Mutating a nanobody against a HicA family toxin

The starting design is a 117-residue nanobody (VHH) modelled against a bacterial addiction module toxin of the HicA family.

Target sequence: MPRLPRITGDEALRALRKAGWREVRRRGSHVMLHHESRPGRVVVPVHAGTILKPKTLLSILDQAGIDTDQFRGLL

Starting design: EVQLVESGGGLVQPGGSLTLSCAASGFTFSNYDMAWYRQAPGKKRELVAYIDDDGFTDYMKSVKGRFTISRDNAKNSVYLQMNSLRAEDTAVYYCAATPLGSNLYYWGQGTLVTVSS

Modelled complex:
Amino acid sequence: MPRLPRITGDEALRALRKAGWREVRRRGSHVMLHHESRPGRVVVPVHAGTILKPKTLLSILDQAGIDTDQFRGLL
Amino acid sequence: EVQLVESGGGLVQPGGSLTLSCAASGFTFSNYDMAWYRQAPGKKRELVAYIDDDGFTDYMKSVKGRFTISRDNAKNSVYLQMNSLRAEDTAVYYCAATPLGSNLYYWGQGTLVTVSS
């Protein structure tokens, strides 16, 4: 299992924005992101102060098409 | 095998209209997000319009109010109605399909739209 950073949804959003993802909608606690040159969407749950579960973070990274090392460089 | 085939491109005068179509096959169409992208010569590819499986839409700022994306799940098709066309809309337009929650995506071959006097 790769070692994942323990971060909140807000921290993940900041990292994803650096990678070119922009917020397009919020529905409840979920933020939807699109990329201007890459198809697909990323969905990030955001609960104040709550660390993302490992499976949730891995899903976010997979949706964004970035690996853990690339992601760490955006934090 | 996933296939996306665009049609409807052509030459049109400024202020004119075109409807682009994208016929999809090889996947369960209703489970995919669909989008139109475009690429002008010397420019990078950019998202034009997006429609998810539930009908939520997103548009780039320069096309809002002029372009409308729609989908017909019974015909496995996505459409782009382009009105009030401008010279800067000249590009090759690509249909794209993405499974929900995935970084996999598929492109069509593209259809050329030229807006010129």

Every structure here is generated by a model, and every effect on binding is predicted by scoring those structures, not measured. Numbering is sequential along each chain and follows no antibody scheme.

The nanobody uses its framework as well as its CDR loops. Framework residues Tyr37, Leu47 and Trp107 lie along the target loop from Glu36 to Gly40, and Ala96 and Tyr105 of CDR3 help enclose target Pro39. In CDR2, Tyr50, Phe56 and Asp58 cover the target strands around Val24 and His34. Binder Asp33, Asp52 and Asp53 form salt bridges with target Arg41. This design is the first reference, meaning the best so far, from which each new design is made and against which it is judged.

1. Asp33Gln with Thr98Glu is predicted to bind far more weakly. In the reference, binder Asp33 pairs with target Arg41, and Thr98 hydrogen-bonds to the backbone of target Gly40. The mutations remove a charge from CDR1 and put a longer, charged side chain against the target loop. Either could be costly, but the variant cannot be placed reliably, so its contacts are unknown. The reference stays.

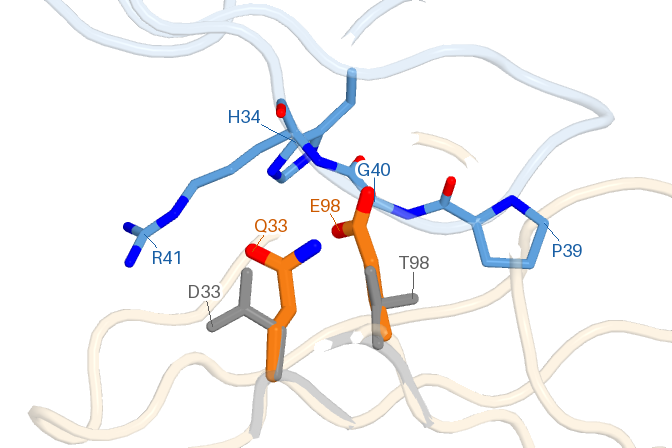
Thr98Glu and Asp33Gln laid onto the reference pose near target His34, Pro39, Gly40 and Arg41, with old side chains gray, new ones orange and target residues blue. These views use one predicted model apiece and draw its polar contacts as dashes; the text follows the consensus of the predictions, so the two can differ.

2. Phe56Tyr with Tyr105Phe is inferior by the score. Binder Phe56 rests against target Val24, Arg25 and Met32, and binder Tyr105 against target Arg38 and Pro39. Both rings survive, one gaining a hydroxyl and the other losing one, yet no dependable pose emerges. The old contacts do not explain the loss, and neither mutation is kept.

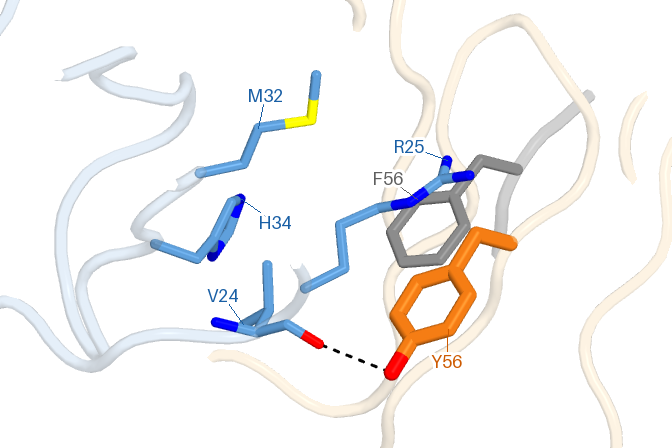
Phe56Tyr beside target Val24, Arg25, Met32 and His34.

3. The combination of Asp53Glu, Asp58Met, Gly101Ala and Ser102Tyr is predicted to diminish binding. Methionine cannot reproduce the salt bridge from binder Asp58 to target Arg22, while glutamate lengthens a partner of target Arg41. The CDR3 mutations add bulk where the binder only grazes the target helix at Asp62 and Gln63. With the new pose uncertain, the cause stays open, and the set is dropped.

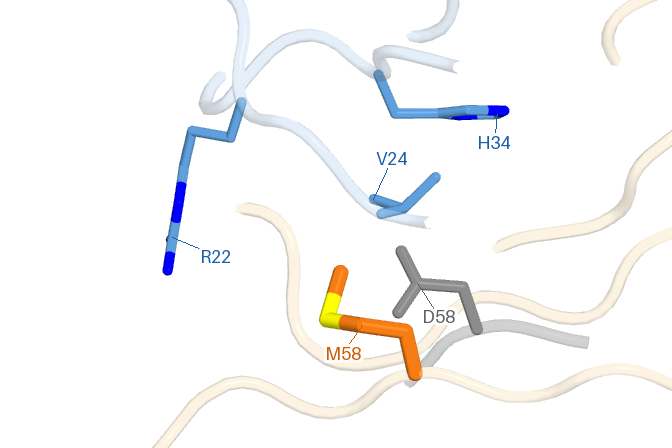
Asp58Met beside target Arg22, Val24 and His34.

4. With Tyr50Leu and Tyr105Asp, the design is expected to be a much weaker binder. It loses the ring at position 50 that lies against target His34 and Gly40, and the ring at 105 that lies against target Arg38 and Pro39. No trustworthy pose results, and this pair alone cannot show which loss matters. The reference is unchanged.

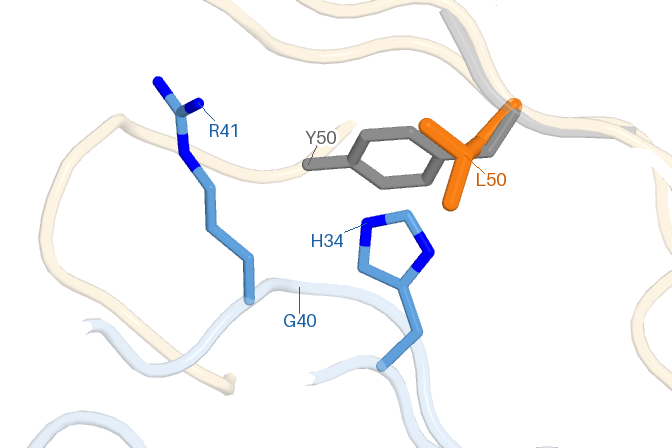
Tyr50Leu laid onto the reference pose near target His34, Gly40 and Arg41.

5. Tyr50Gln, Asp58Lys, Thr98Ile and Asn103Pro together are far inferior by the score. Lysine puts a positive charge where the binder had an acid facing target Arg22. Isoleucine and proline cannot make the side-chain hydrogen bonds that binder Thr98 and Asn103 offer to the target backbone at Gly40 and Asp62, and glutamine removes the ring beside target His34. Any of these may contribute, since the binding mode is unresolved. None is carried forward.

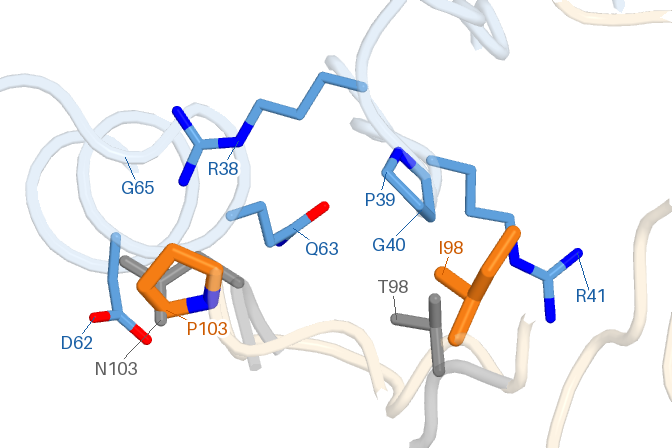
Asn103Pro and Thr98Ile laid onto the reference pose near target Arg38 to Arg41, Asp62 and Gln63.

6. Tyr105Asp alone is predicted to diminish binding sharply. An acid near target Arg38 might seem a natural partner, but the variant finds no convincing pose. Binder Tyr105 also covers target Pro39, and a carboxylate probably pays heavily to shed water against that nonpolar ring. The mutation is discarded. It could account for the loss in design 4, which leaves the effect of Tyr50Leu undecided.

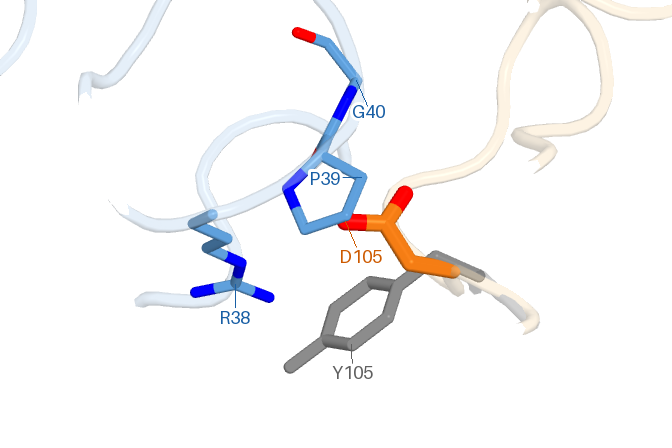
Tyr105Asp laid onto the reference pose near target Arg38, Pro39 and Gly40.

7. Thr98Val with Leu104Ser is predicted to bind more tightly. Valine is close to threonine in shape but has a methyl in place of the hydroxyl. It gives up the hydrogen bond to target Gly40 and now nestles against both Pro39 and Gly40. Elsewhere, binder Tyr37 gains a hydrogen bond to the backbone of target His35, and binder Asp52 gains one to target His34. Position 104 has no lasting target contact before or after, so nonpolar packing at 98 is a plausible explanation, although it is not isolated. This design becomes the reference.

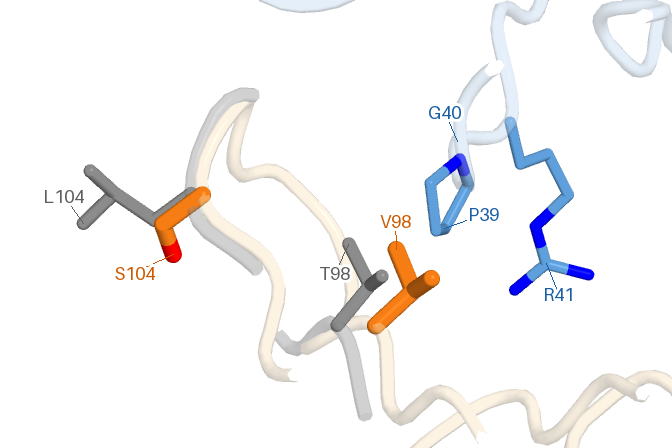
Thr98Val and Leu104Ser with target Pro39, Gly40 and Arg41.

8. Tyr50Asn, Asp53Gln, Ser102Asn and Asn103Tyr give what is expected to be a far weaker binder. In the reference, binder Tyr50 touches target His34 and hydrogen-bonds to the Gly40 backbone, while binder Asp53 pairs with target Arg41. Binder Asn103 hydrogen-bonds with target Arg38 and Asp62, and its neighbour Ser102 skims target Gln63. Disturbing so many polar contacts may explain the result, but there is no reliable pose to confirm it. The reference stands.

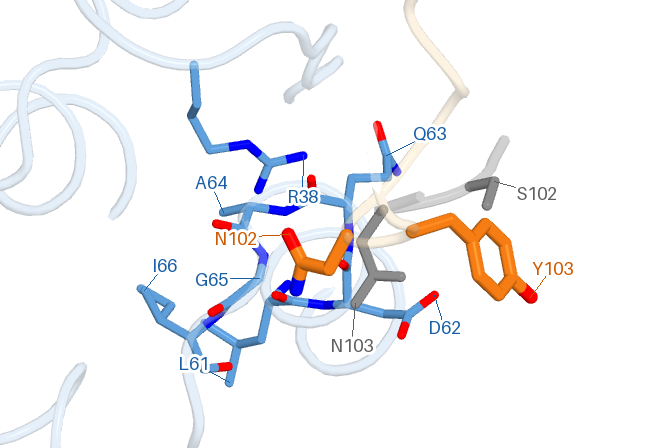
Asn103Tyr and Ser102Asn laid onto the reference pose near target Arg38 and Leu61 to Ile66.

9. A design carrying Asp33Tyr, Phe56Tyr, Val98Thr and Asn103His is inferior by the score. It removes an acid that pairs with target Arg41, adds a hydroxyl near target Val24 and Arg25, restores the polar threonine beside target Gly40, and enlarges the residue facing target Asp62. Its placement is too uncertain to separate these effects, and it is set aside.

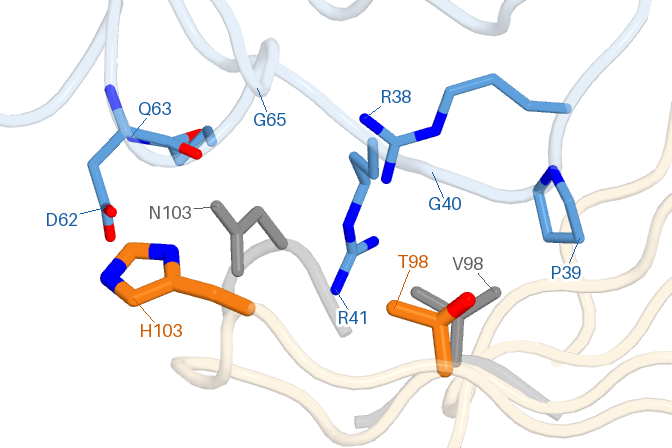
Asn103His and Val98Thr laid onto the reference pose near target Arg38 to Arg41, Asp62 and Gln63.

10. Tyr105Thr on its own is predicted to boost binding. Threonine keeps the contact with target Pro39 and lets go of Arg38. Binder Tyr37 also loses its contact with target Ser37 and its hydrogen bonds to the target backbone at His35 and Arg38, so the contacts do not explain the gain. Position 105 evidently needs no aromatic ring, which suggests that aspartate suffered more from its charge than from its size. This is the new reference.

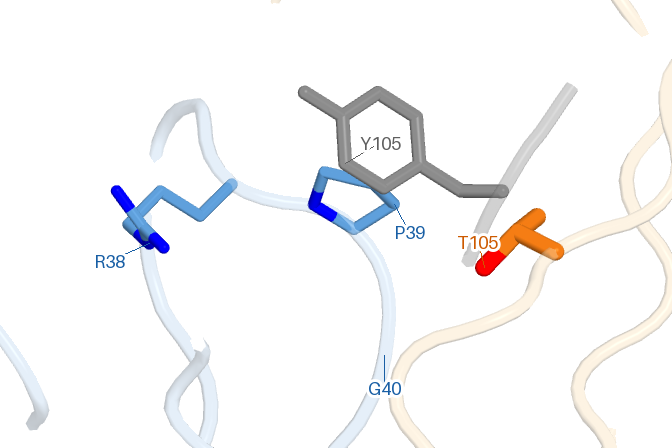
Tyr105Thr beside target Arg38, Pro39 and Gly40.

11. Phe56Tyr with Leu100Ala is predicted to bind much more weakly. Binder Phe56 lies against target Val24 and Arg25, whereas binder Leu100 only brushes target Arg41. Leucine might support the shape of CDR3, but the variant has no settled pose and the old contacts do not account for so large a loss. Both mutations are dropped.

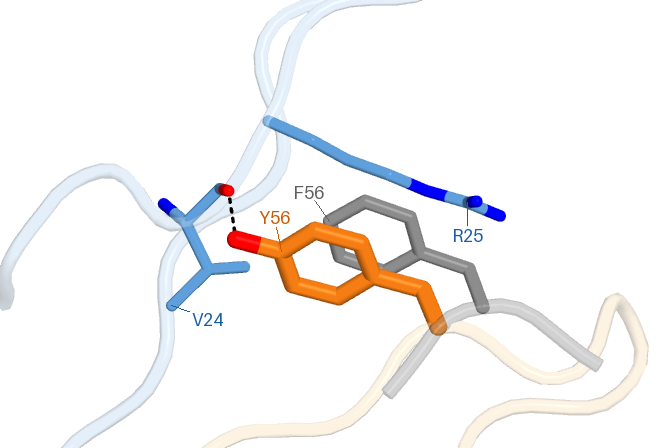
Phe56Tyr beside target Val24 and Arg25.

12. Asp33Thr, Tyr50Leu, Asp58Trp and Pro99Gly together are superior by the score. Binder position 33 trades its salt bridge with target Arg41 for contact with His34. Leu50 keeps the contact with target His34 and adds Val24. Trp58 lies against target Arg22 and Val24, giving up the aspartate's salt bridge to Arg22 and hydrogen bond to His34. Gly99 just reaches target Arg41, where proline had no steady contact, and binder Tyr37 regains the contacts lost in design 10. The strand surface appears to suit nonpolar cover even at the cost of salt bridges, though no single mutation can be credited. All four enter the reference.

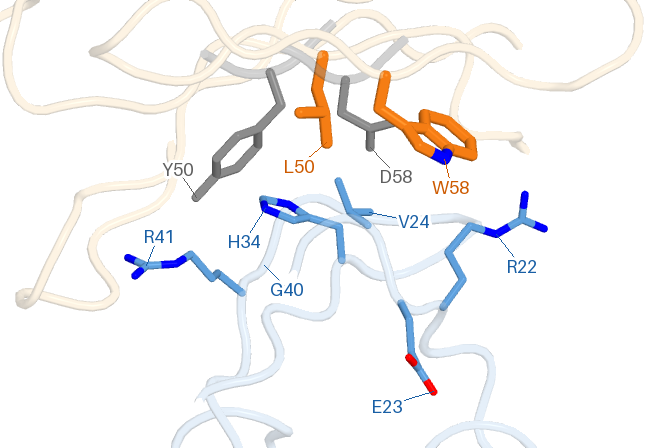
Asp58Trp and Tyr50Leu with target Arg22 to Val24, His34, Gly40 and Arg41.

13. Phe56Tyr with Trp58Asn is predicted to leave binding about the same. Binder Tyr56 stays against target Arg25 and swaps packing against Val24 for a hydrogen bond to its backbone. Binder Asn58 still touches target Val24 and hydrogen-bonds to that backbone and to Arg22, while binder Leu47 gains contact with target Arg22. These new contacts seem to offset the loss of tryptophan's broad surface. The reference is retained.

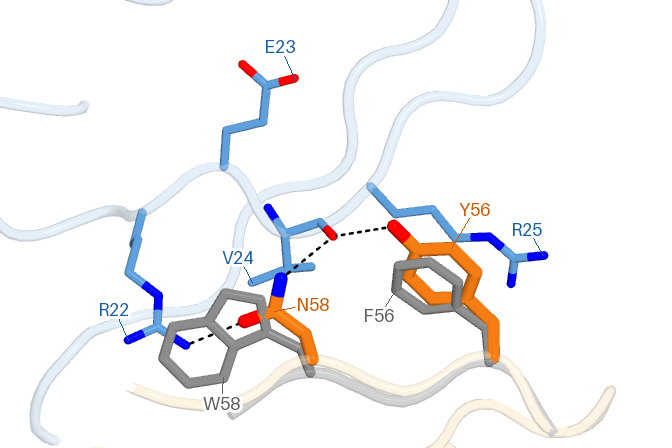
Trp58Asn and Phe56Tyr with target Arg22, Glu23, Val24 and Arg25.

14. With Leu50Ile and Val98Trp, the design is expected to be a much weaker binder. Isoleucine meets target Val24 and His34 as leucine does. Tryptophan keeps valine's contacts with target His34, Pro39 and Gly40 but loses Arg41, and binder Thr33 no longer touches target His34. The large ring may crowd this part of the interface, although the altered branching at 50 could also contribute. Neither is kept.

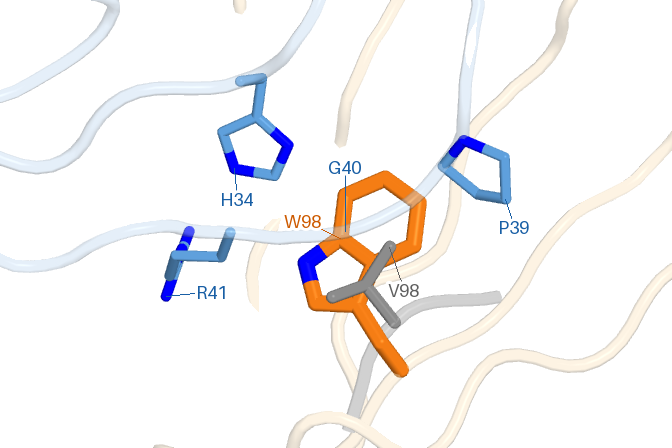
Val98Trp beside target His34, Pro39, Gly40 and Arg41.

15. Thr33Ser, Phe56Tyr, Leu100Phe and Asn103Ser are together predicted to diminish binding. Binder Ser33 hydrogen-bonds to target Arg41, Phe100 makes fuller contact with that arginine, and binder Tyr56 again bonds to the backbone of target Val24. Against this, position 33 leaves target His34, position 56 no longer lies flush with Val24, and position 103 leaves target Gln63. The lost packing may outweigh the additions. The reference holds.

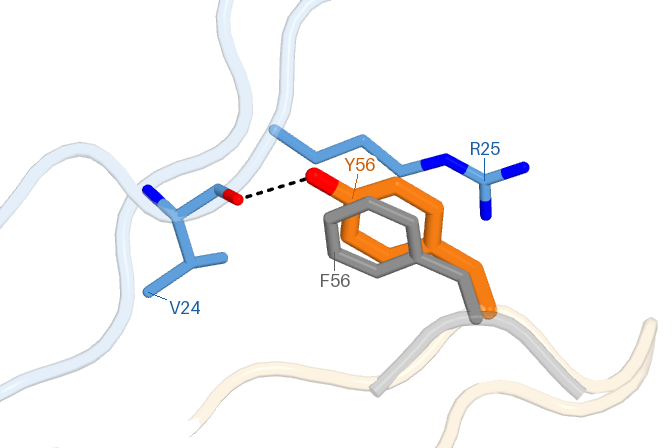
Phe56Tyr with target Val24 and Arg25.

16. Thr33Ser with Trp58Gly is far inferior by the score. Serine again exchanges contact with target His34 for a hydrogen bond to Arg41. Glycine has no side chain to replace tryptophan against target Arg22 and Val24, and binder Val98 also loses target His34. Uncovering the strands probably explains the drop, since position 58 offers none of the compensation seen with asparagine. The mutations are not adopted.

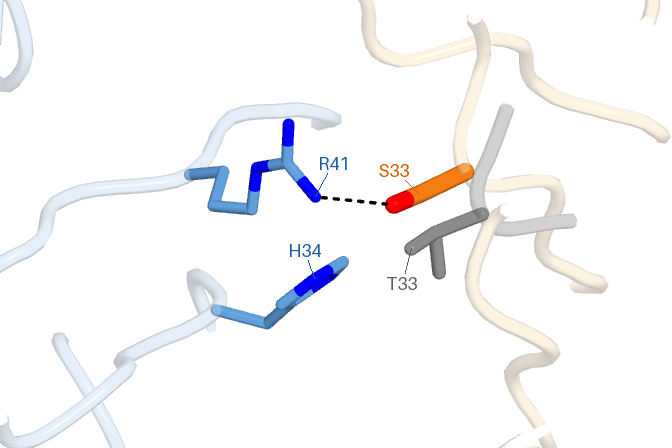
Thr33Ser beside target His34 and Arg41.

The best design overall is design 12, which carries Asp33Thr, Tyr50Leu, Asp58Trp, Thr98Val, Pro99Gly, Leu104Ser and Tyr105Thr. It is predicted to bind far more tightly than the starting design, and its interface is modelled with moderate confidence.

Final design: EVQLVESGGGLVQPGGSLTLSCAASGFTFSNYTMAWYRQAPGKKRELVALIDDDGFTWYMKSVKGRFTISRDNAKNSVYLQMNSLRAEDTAVYYCAAVGLGSNSTYWGQGTLVTVSS

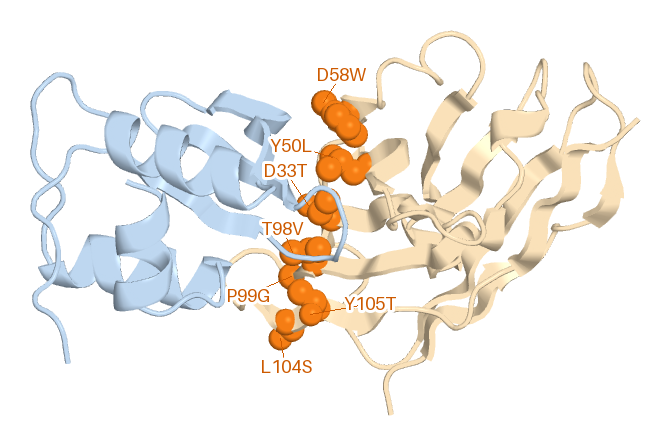
The whole final complex, with the target pale blue, the binder pale orange and side chains that differ from the start as orange spheres.

The predictions favor a binder that fits closely around target Pro39 and its loop. Framework Tyr37, Arg45 and Leu47 hydrogen-bond to the loop's backbone, while binder Ala96, Val98, Thr105 and Trp107 surround the proline. Compact, uncharged side chains do best at 98 and 105. Aspartate at 105 is strongly disfavored by itself, and designs with glutamate, isoleucine or tryptophan at 98 all fare poorly, though each has other mutations too.

Over target Arg22, Val24 and His34, the predictions favor largely nonpolar cover from binder Thr33, Leu50, Phe56 and Trp58, with the hydrogen-bonding pair Tyr56 and Asn58 as a comparable alternative. Acids still have a place, as binder Asp52 and Asp54 pair with target Arg25 in the final model. On the evidence of combined mutations only, the changes to avoid are glycine or lysine at 58, a polar amide at 50 and serine at 33.